# Nanobody changes at the surface of a DUF192 protein

A phenylalanine at the very end of the target chain marked the site, lying with a valine and a leucine in a hydrophobic patch among polar and acidic residues. The target was a DUF192 domain-containing protein from the Parcubacteria group, and the binder was a nanobody. All structures and effects on binding were computed, and none was tested by experiment.

Target sequence: MKKILFLILLMSLTACTTADKNFVDINNKRIQVEVVDTAEAQYRGLSNRENLCQDCGMLFVFGDKQMRTFVMRDMKFSLDIIWIDEDKIIKIDKSLLPEGPDPINKYSSKEPVDYVLEVEAGFADKNNIKIGDEVNF

Starting nanobody: QVQLVESGGGLVQAGGSLRLSCAASGSQFALATLGWYRQAPGKQRELVATIKGPGKTKYADSVKGRFTISRDNAKNTVYLQMNSLKPEDTAVYYCRHSYKVLGEPVDYWGQGTQVTVSS

The two are predicted to dock like this:
């Protein structure tokens, strides 16, 4: 009696990492960024995330320059917000506290911006990042 | 680290259209400045169009209103839609990927795709 051998095809996960890695450099500090350039991804932001990895951030990319207003909706950790006009930092809001689903504090760029970088609170001070610094990408 | 592969070139009659594609692999696609350049026989390579990360575009005067650059970051692809083609658009078209690392420029170029516009 020949036993029929069922060959179970083990799916070998050849991790073909086609995911694009993106970076920004400020003051010789390389920051790996998750780029958010859709309305849905920008609205969600870092909401409900436990943390950011070391030297990581979220870069909001807008198709136009406008005054922008950010909130700390559904955040689990504090942020620094770095407001960028083309390649220059024009404003930094430091150590923003987490809020729930109905945030009351609003943070404005005060001037038109086309990028916003979110990093963990204290990152700007730790790396001596200041208004007027150049952002390379 | 970045590899660029152009496609979509070919032979077309004057007044026709072509769409070039450039597929990128590697890093920094979403934030890089992407562009199309062309080189006709016996001429220097010249800018055709660029598109920045936020989507801001720039065009050579000779192609304004006829060519459109676009990017699809989900597919790591940049496109050049070429309408109302003229014989003087005949060239090898090159894709360019440009960004900075710690203030230093880094450029990558594709191998080129031939576009030939017959009269």

Numbering is sequential along each chain, and all changes were in the binder. Initially, binder L31 in CDR1 rested against target N22, V35, L59 and the terminal F137. CDR2 met target V61 and Y115, while CDR3 reached target D25, N28 and N136. Each step started from the best design so far, called the baseline.

## Step 1: Q28K, V101I, G103T

Q28 hydrogen-bonded to target D20, K21 and F23, whereas V101 and G103 in CDR3 only grazed the target. The changes were predicted to be severely damaging and left no reliable pose. Lysine may have failed to replace the glutamine's bond to the F23 backbone, though it was not tested alone.

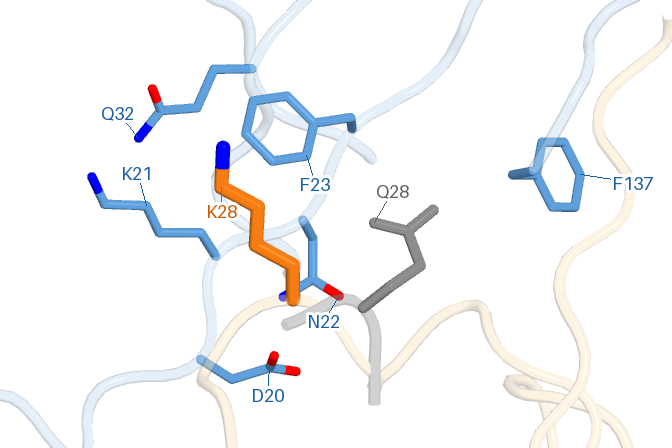
Q28K overlaid near target K21 and F23, with the old side chain gray, the new one orange and target residues blue. These views use one predicted model apiece and draw its polar contacts as dashes; some don't hold up in repeat predictions, and the text doesn't count them.

## Step 2: A30G, P54A, L102N

A30 lay against target V35, P54 against target V61 and Y115, and L102 against target D25 and N28. The modelled interface deteriorated sharply, and the binder could not be placed with confidence. Removing nonpolar surface from all three loops at once may have cost too much.

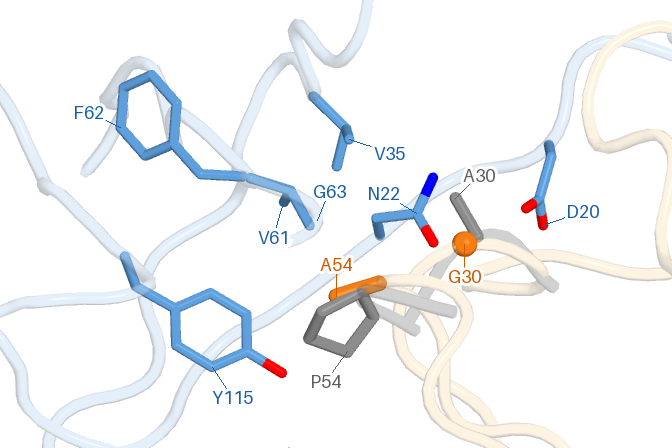
P54A and A30G overlaid near target V35, V61 and Y115.

## Step 3: G26V, F29L, L31F

In CDR1, G26 brushed target D20, the F29 backbone bonded to it, and L31 occupied the hydrophobic patch. This set was computed to be highly unfavorable. No dependable pose emerged, possibly because phenylalanine crowded the patch.

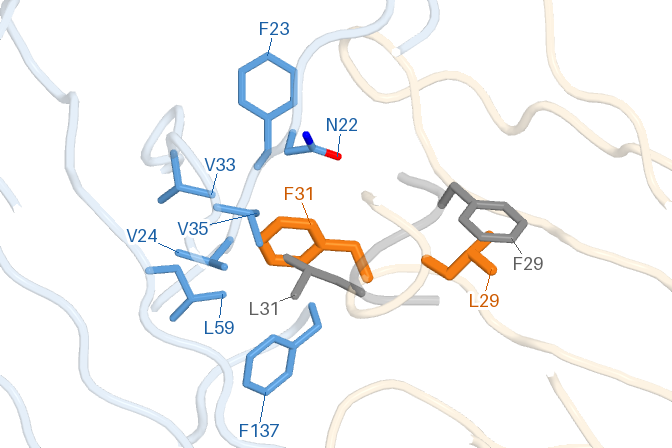
L31F and F29L with target N22, V35, L59 and F137.

## Step 4: Q28W, F29G, Y99F

Q28 and F29 supplied hydrogen bonds along target D20 to F23, while Y99 in CDR3 skimmed target F137. Their replacement was predicted to be very damaging, with an uncertain pose. Losing the glutamine amide and loosening the loop with glycine were both plausible causes.

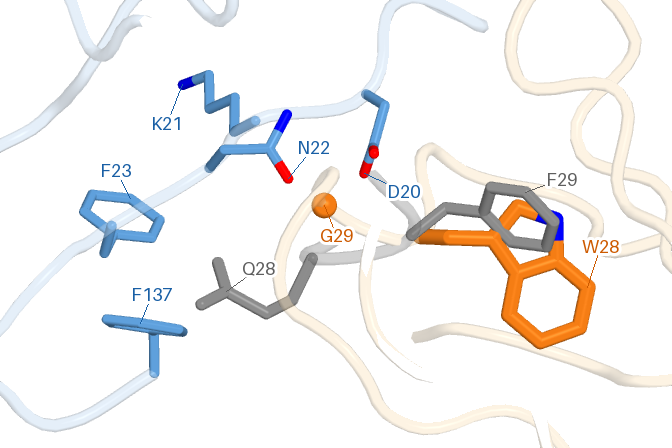
Q28W and F29G overlaid near target D20, K21 and F23.

## Step 5: A30M

A30 touched target V35 and bonded through its backbone to target D20 and N22. Methionine was predicted to be tolerated, without clear gain, and was not kept. The D20 bond disappeared while the binder's G103 backbone gained one to target N136, perhaps an even trade.

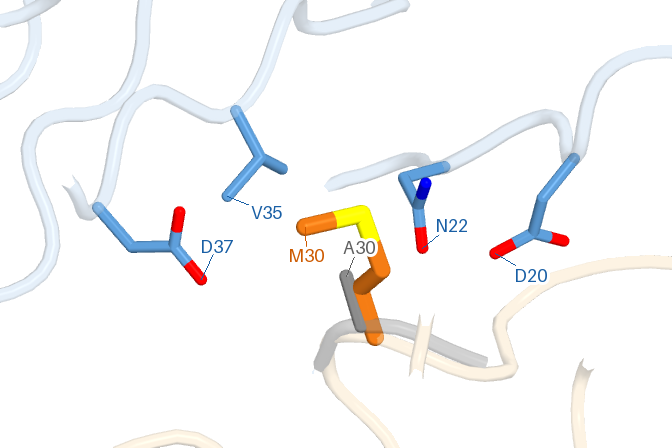
A30M with target D20, N22 and V35.

## Step 6: G26T, L102I, G103N

L102 made a backbone bond to target D25, while G26 and G103 lightly touched target D20 and N136, respectively. The modelled interface deteriorated greatly, leaving no credible pose. The loops may have needed glycine's flexibility or been strained by β-branched side chains.

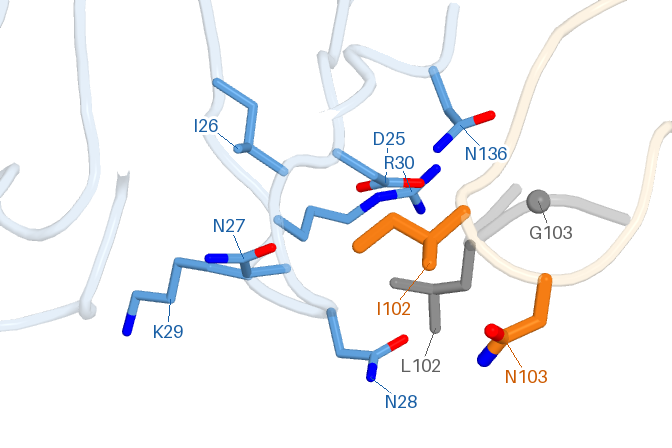
L102I and G103N overlaid near target D25, N28 and N136.

## Step 7: G53S, K56R, L102N

In CDR2, G53 grazed target V61 and K56 had no lasting contact, while L102 in CDR3 still met target D25 and N28. The combination was predicted to be advantageous and became the baseline. R56 formed a salt bridge with target D114, and N102 hydrogen-bonded to target N28. Binder Y99 settled against target F23 and G103 bonded to target N136, although Q28 and F29 lost their bonds to target D20. Better polar pairing probably helped, but no single change could be credited.

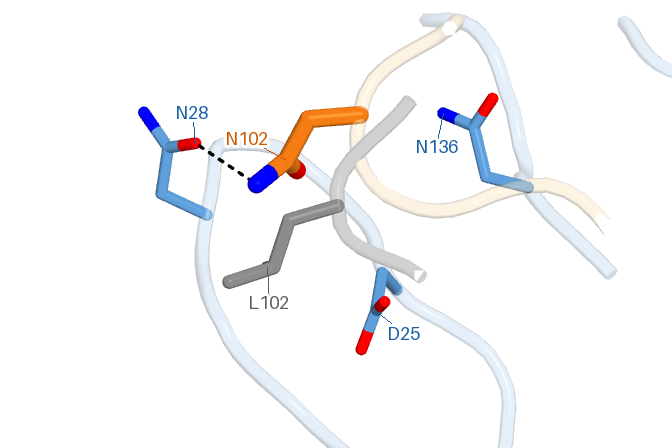
L102N with target D25, N28 and N136.

## Step 8: F29L, L31Q, Y99W

F29 now brushed target N22, L31 filled the patch, and Y99 leaned on target F23. The changes were computed to be strongly unfavorable and gave no trustworthy pose. A polar amide in the patch or an oversized ring at position 99 could have been responsible.

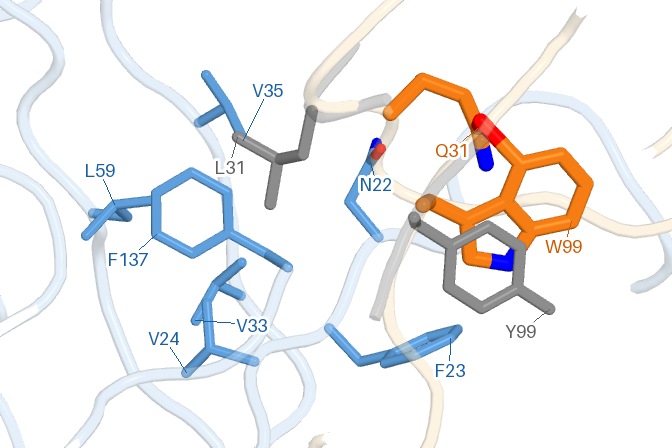
L31Q and Y99W overlaid near target F23, L59 and F137.

## Step 9: G26V, S53R, Y99F

G26 had no stable contact, S53 skimmed target V61 and Y115, and Y99 met target F23. The result was computed to be unfavorable, and the baseline stood. R53 gained a salt bridge to target D114 and R56 one to target E86, but F99 lost the F23 packing and V26 only grazed target A19. Added salt bridges apparently did not offset the costs.

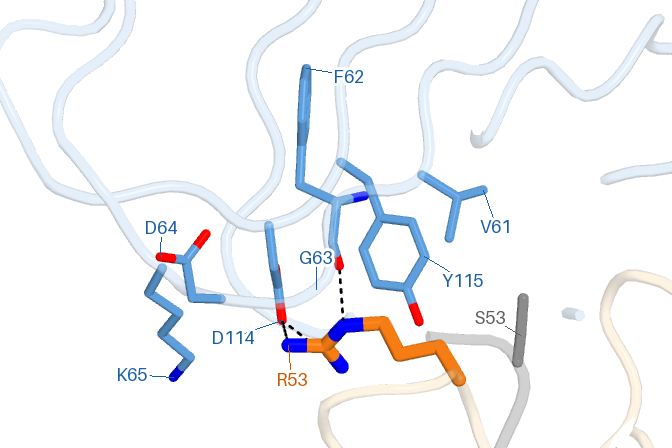
S53R with target V61, F62, D114 and Y115.

## Step 10: R56K, Y99E, K100R

R56 paired with target D114, Y99 contacted target F23, and K100 lay loosely near target D25, N136 and F137. The modelled interface deteriorated severely, and the pose became unreliable. Since lysine had already served at position 56, a likelier cause lay in CDR3, such as trading an aromatic ring for a negative charge.

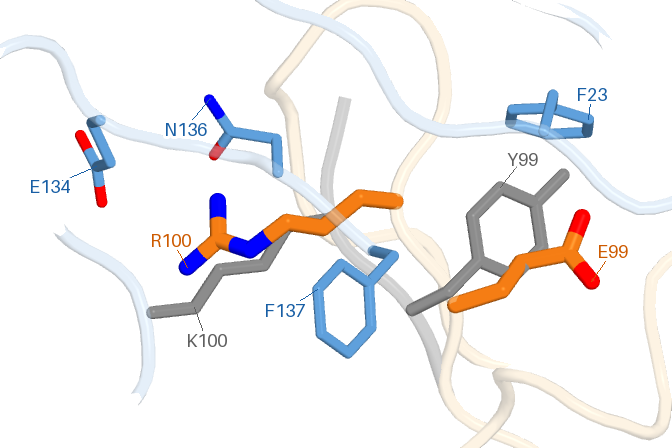
K100R and Y99E overlaid near target F23, E134 and N136.

## Step 11: L31P, P54L, R56N

L31 sat in the patch, P54 against target Y115, and R56 beside target D114. Changing them was predicted to be highly damaging, with no convincing pose. Proline may have distorted CDR1, and neutral asparagine could not preserve the salt bridge.

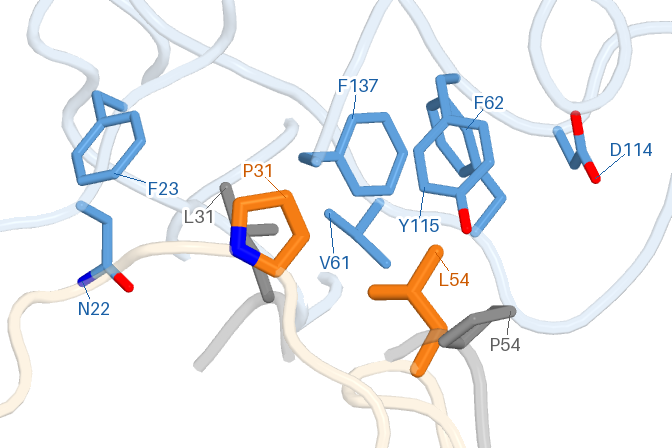
L31P and P54L overlaid near target N22, Y115 and F137.

## Step 12: L31F

L31 contacted target N22, V35, L59 and F137. Phenylalanine alone was computed to be very unfavorable, leaving the binder's placement unresolved. Together with the glutamine and proline variants, this suggested that the patch required leucine's shape as well as its hydrophobicity.

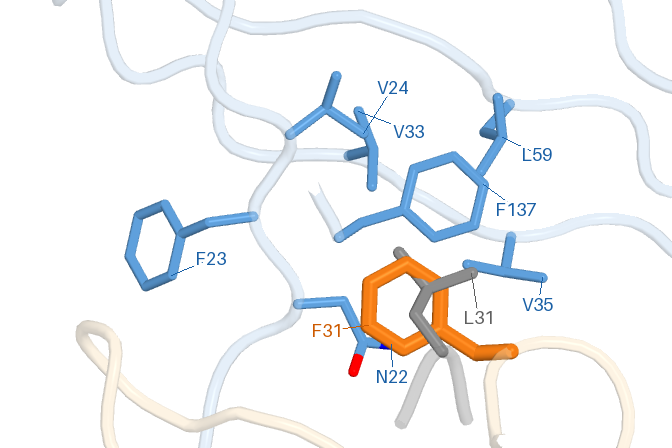
L31F with target N22, V35, L59 and F137.

## Step 13: A30M

A30 touched target V35 and made a backbone bond to target N22. The modelled interface improved, and M30 joined the baseline. Methionine kept both contacts and added packing against N22. Unlike in step 5, there was no bond to target D20 to lose here, which may explain the difference.

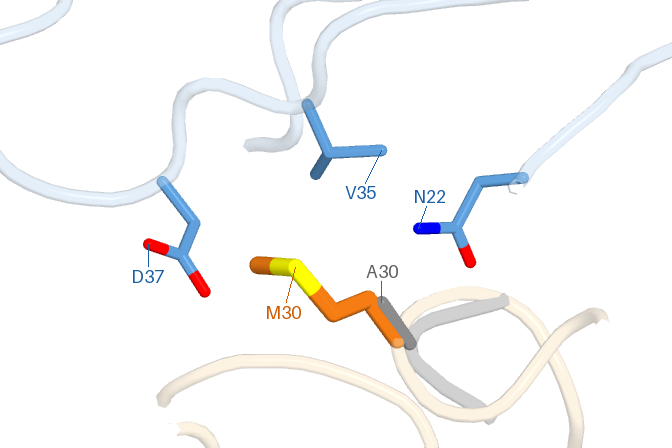
A30M with target N22, V35 and D37.

## Step 14: K52N, P54A, G55R

Within CDR2, K52 grazed target Y115 and F137, P54 now rested on target D37, and G55 brushed target G63. These changes were computed to be favorable and were carried forward. S53 and the A54 backbone both hydrogen-bonded to target Y115, and N102 added packing against target N28, while N52 and R55 made only marginal contact. The three changes may together have let the loop settle against Y115.

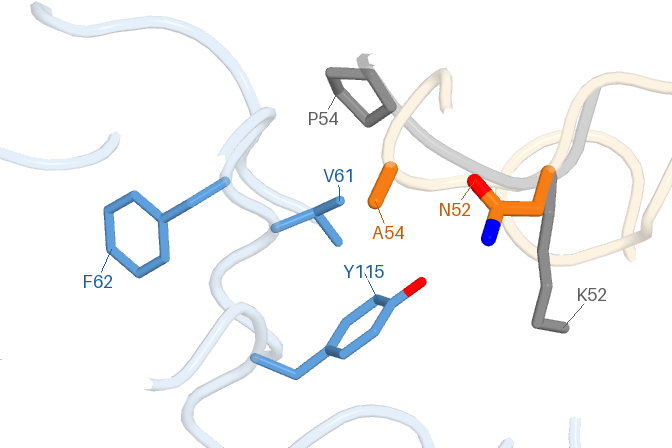
P54A and K52N near target V61, F62 and Y115, with the old binder overlaid on the new pose.

## Step 15: K100D

K100 now formed a salt bridge with target E134 and lay against target N136. Reversing its charge was predicted to be severely damaging. No reliable pose remained, probably because aspartate replaced attraction to E134 with repulsion.

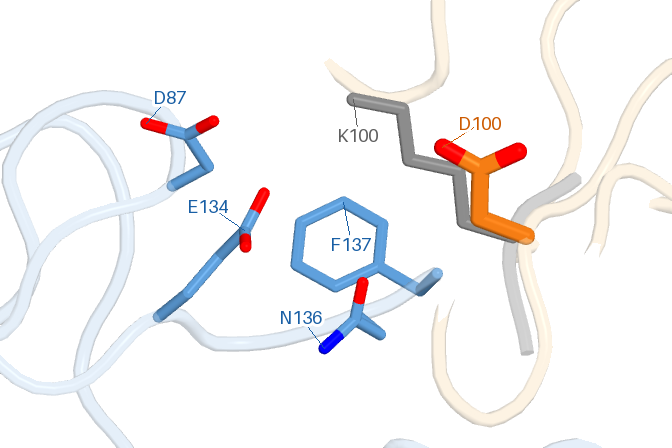
K100D overlaid near target E134 and N136.

## Step 16: Y99L, K100I, N102Q

Y99 met target F23, K100 paired with target E134, and N102 bonded to target N28. The modelled interface deteriorated drastically, with no well-defined pose. The lost ring, the lost charge and the longer amide could each have contributed.

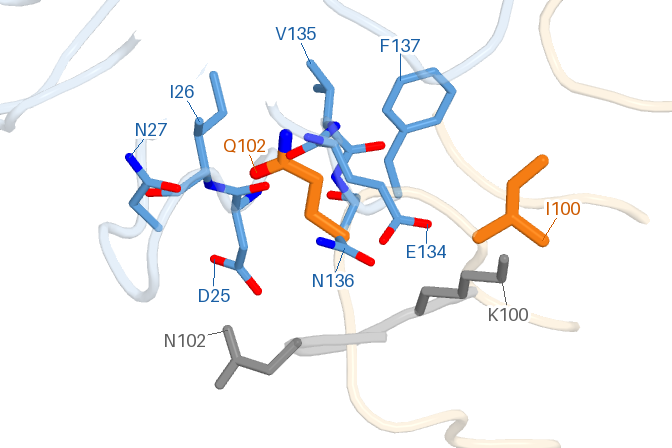
N102Q and K100I overlaid near target D25, E134 and N136.

## The final design

The best design came from step 14 and was predicted to bind far better than the start. It carried A30M, K52N, G53S, P54A, G55R, K56R and L102N.

Final nanobody: QVQLVESGGGLVQAGGSLRLSCAASGSQFMLATLGWYRQAPGKQRELVATINSARRTKYADSVKGRFTISRDNAKNTVYLQMNSLKPEDTAVYYCRHSYKVNGEPVDYWGQGTQVTVSS

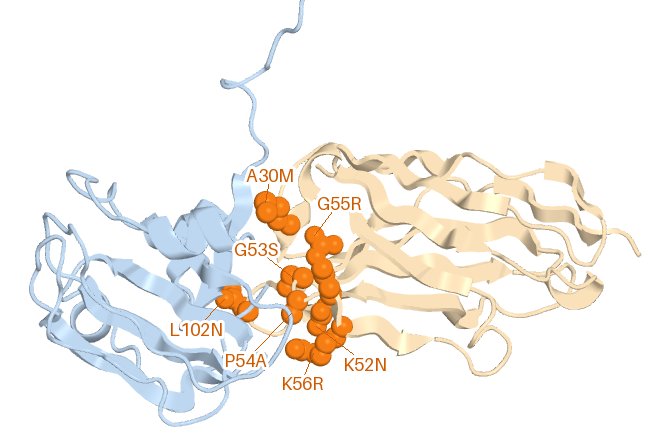
The final complex, with the target pale blue, the binder pale orange and side chains that differ from the start as orange spheres.

## What the target wanted from a binder

In CDR1, the predictions favored leucine at position 31 against target V35, L59 and F137. It was flanked by Q28, whose amide bonded to the target F23 backbone, and by M30, whose benefit depended on the rest of the design.

Around this core, they favored positive side chains at binder positions 56 and 100, facing target D114 and E134. Small residues at 53 and 54 bonded to target Y115, tyrosine at 99 lay against target F23, and asparagine at 102 paired with target N28. Only positions 30, 31 and 100 were changed alone, so the other preferences were less certain.

The predictions argued most clearly against phenylalanine at 31 and aspartate at 100. Every combination that replaced G26, Q28, F29, Y99 or G103 also fared worse, even one that added salt bridges.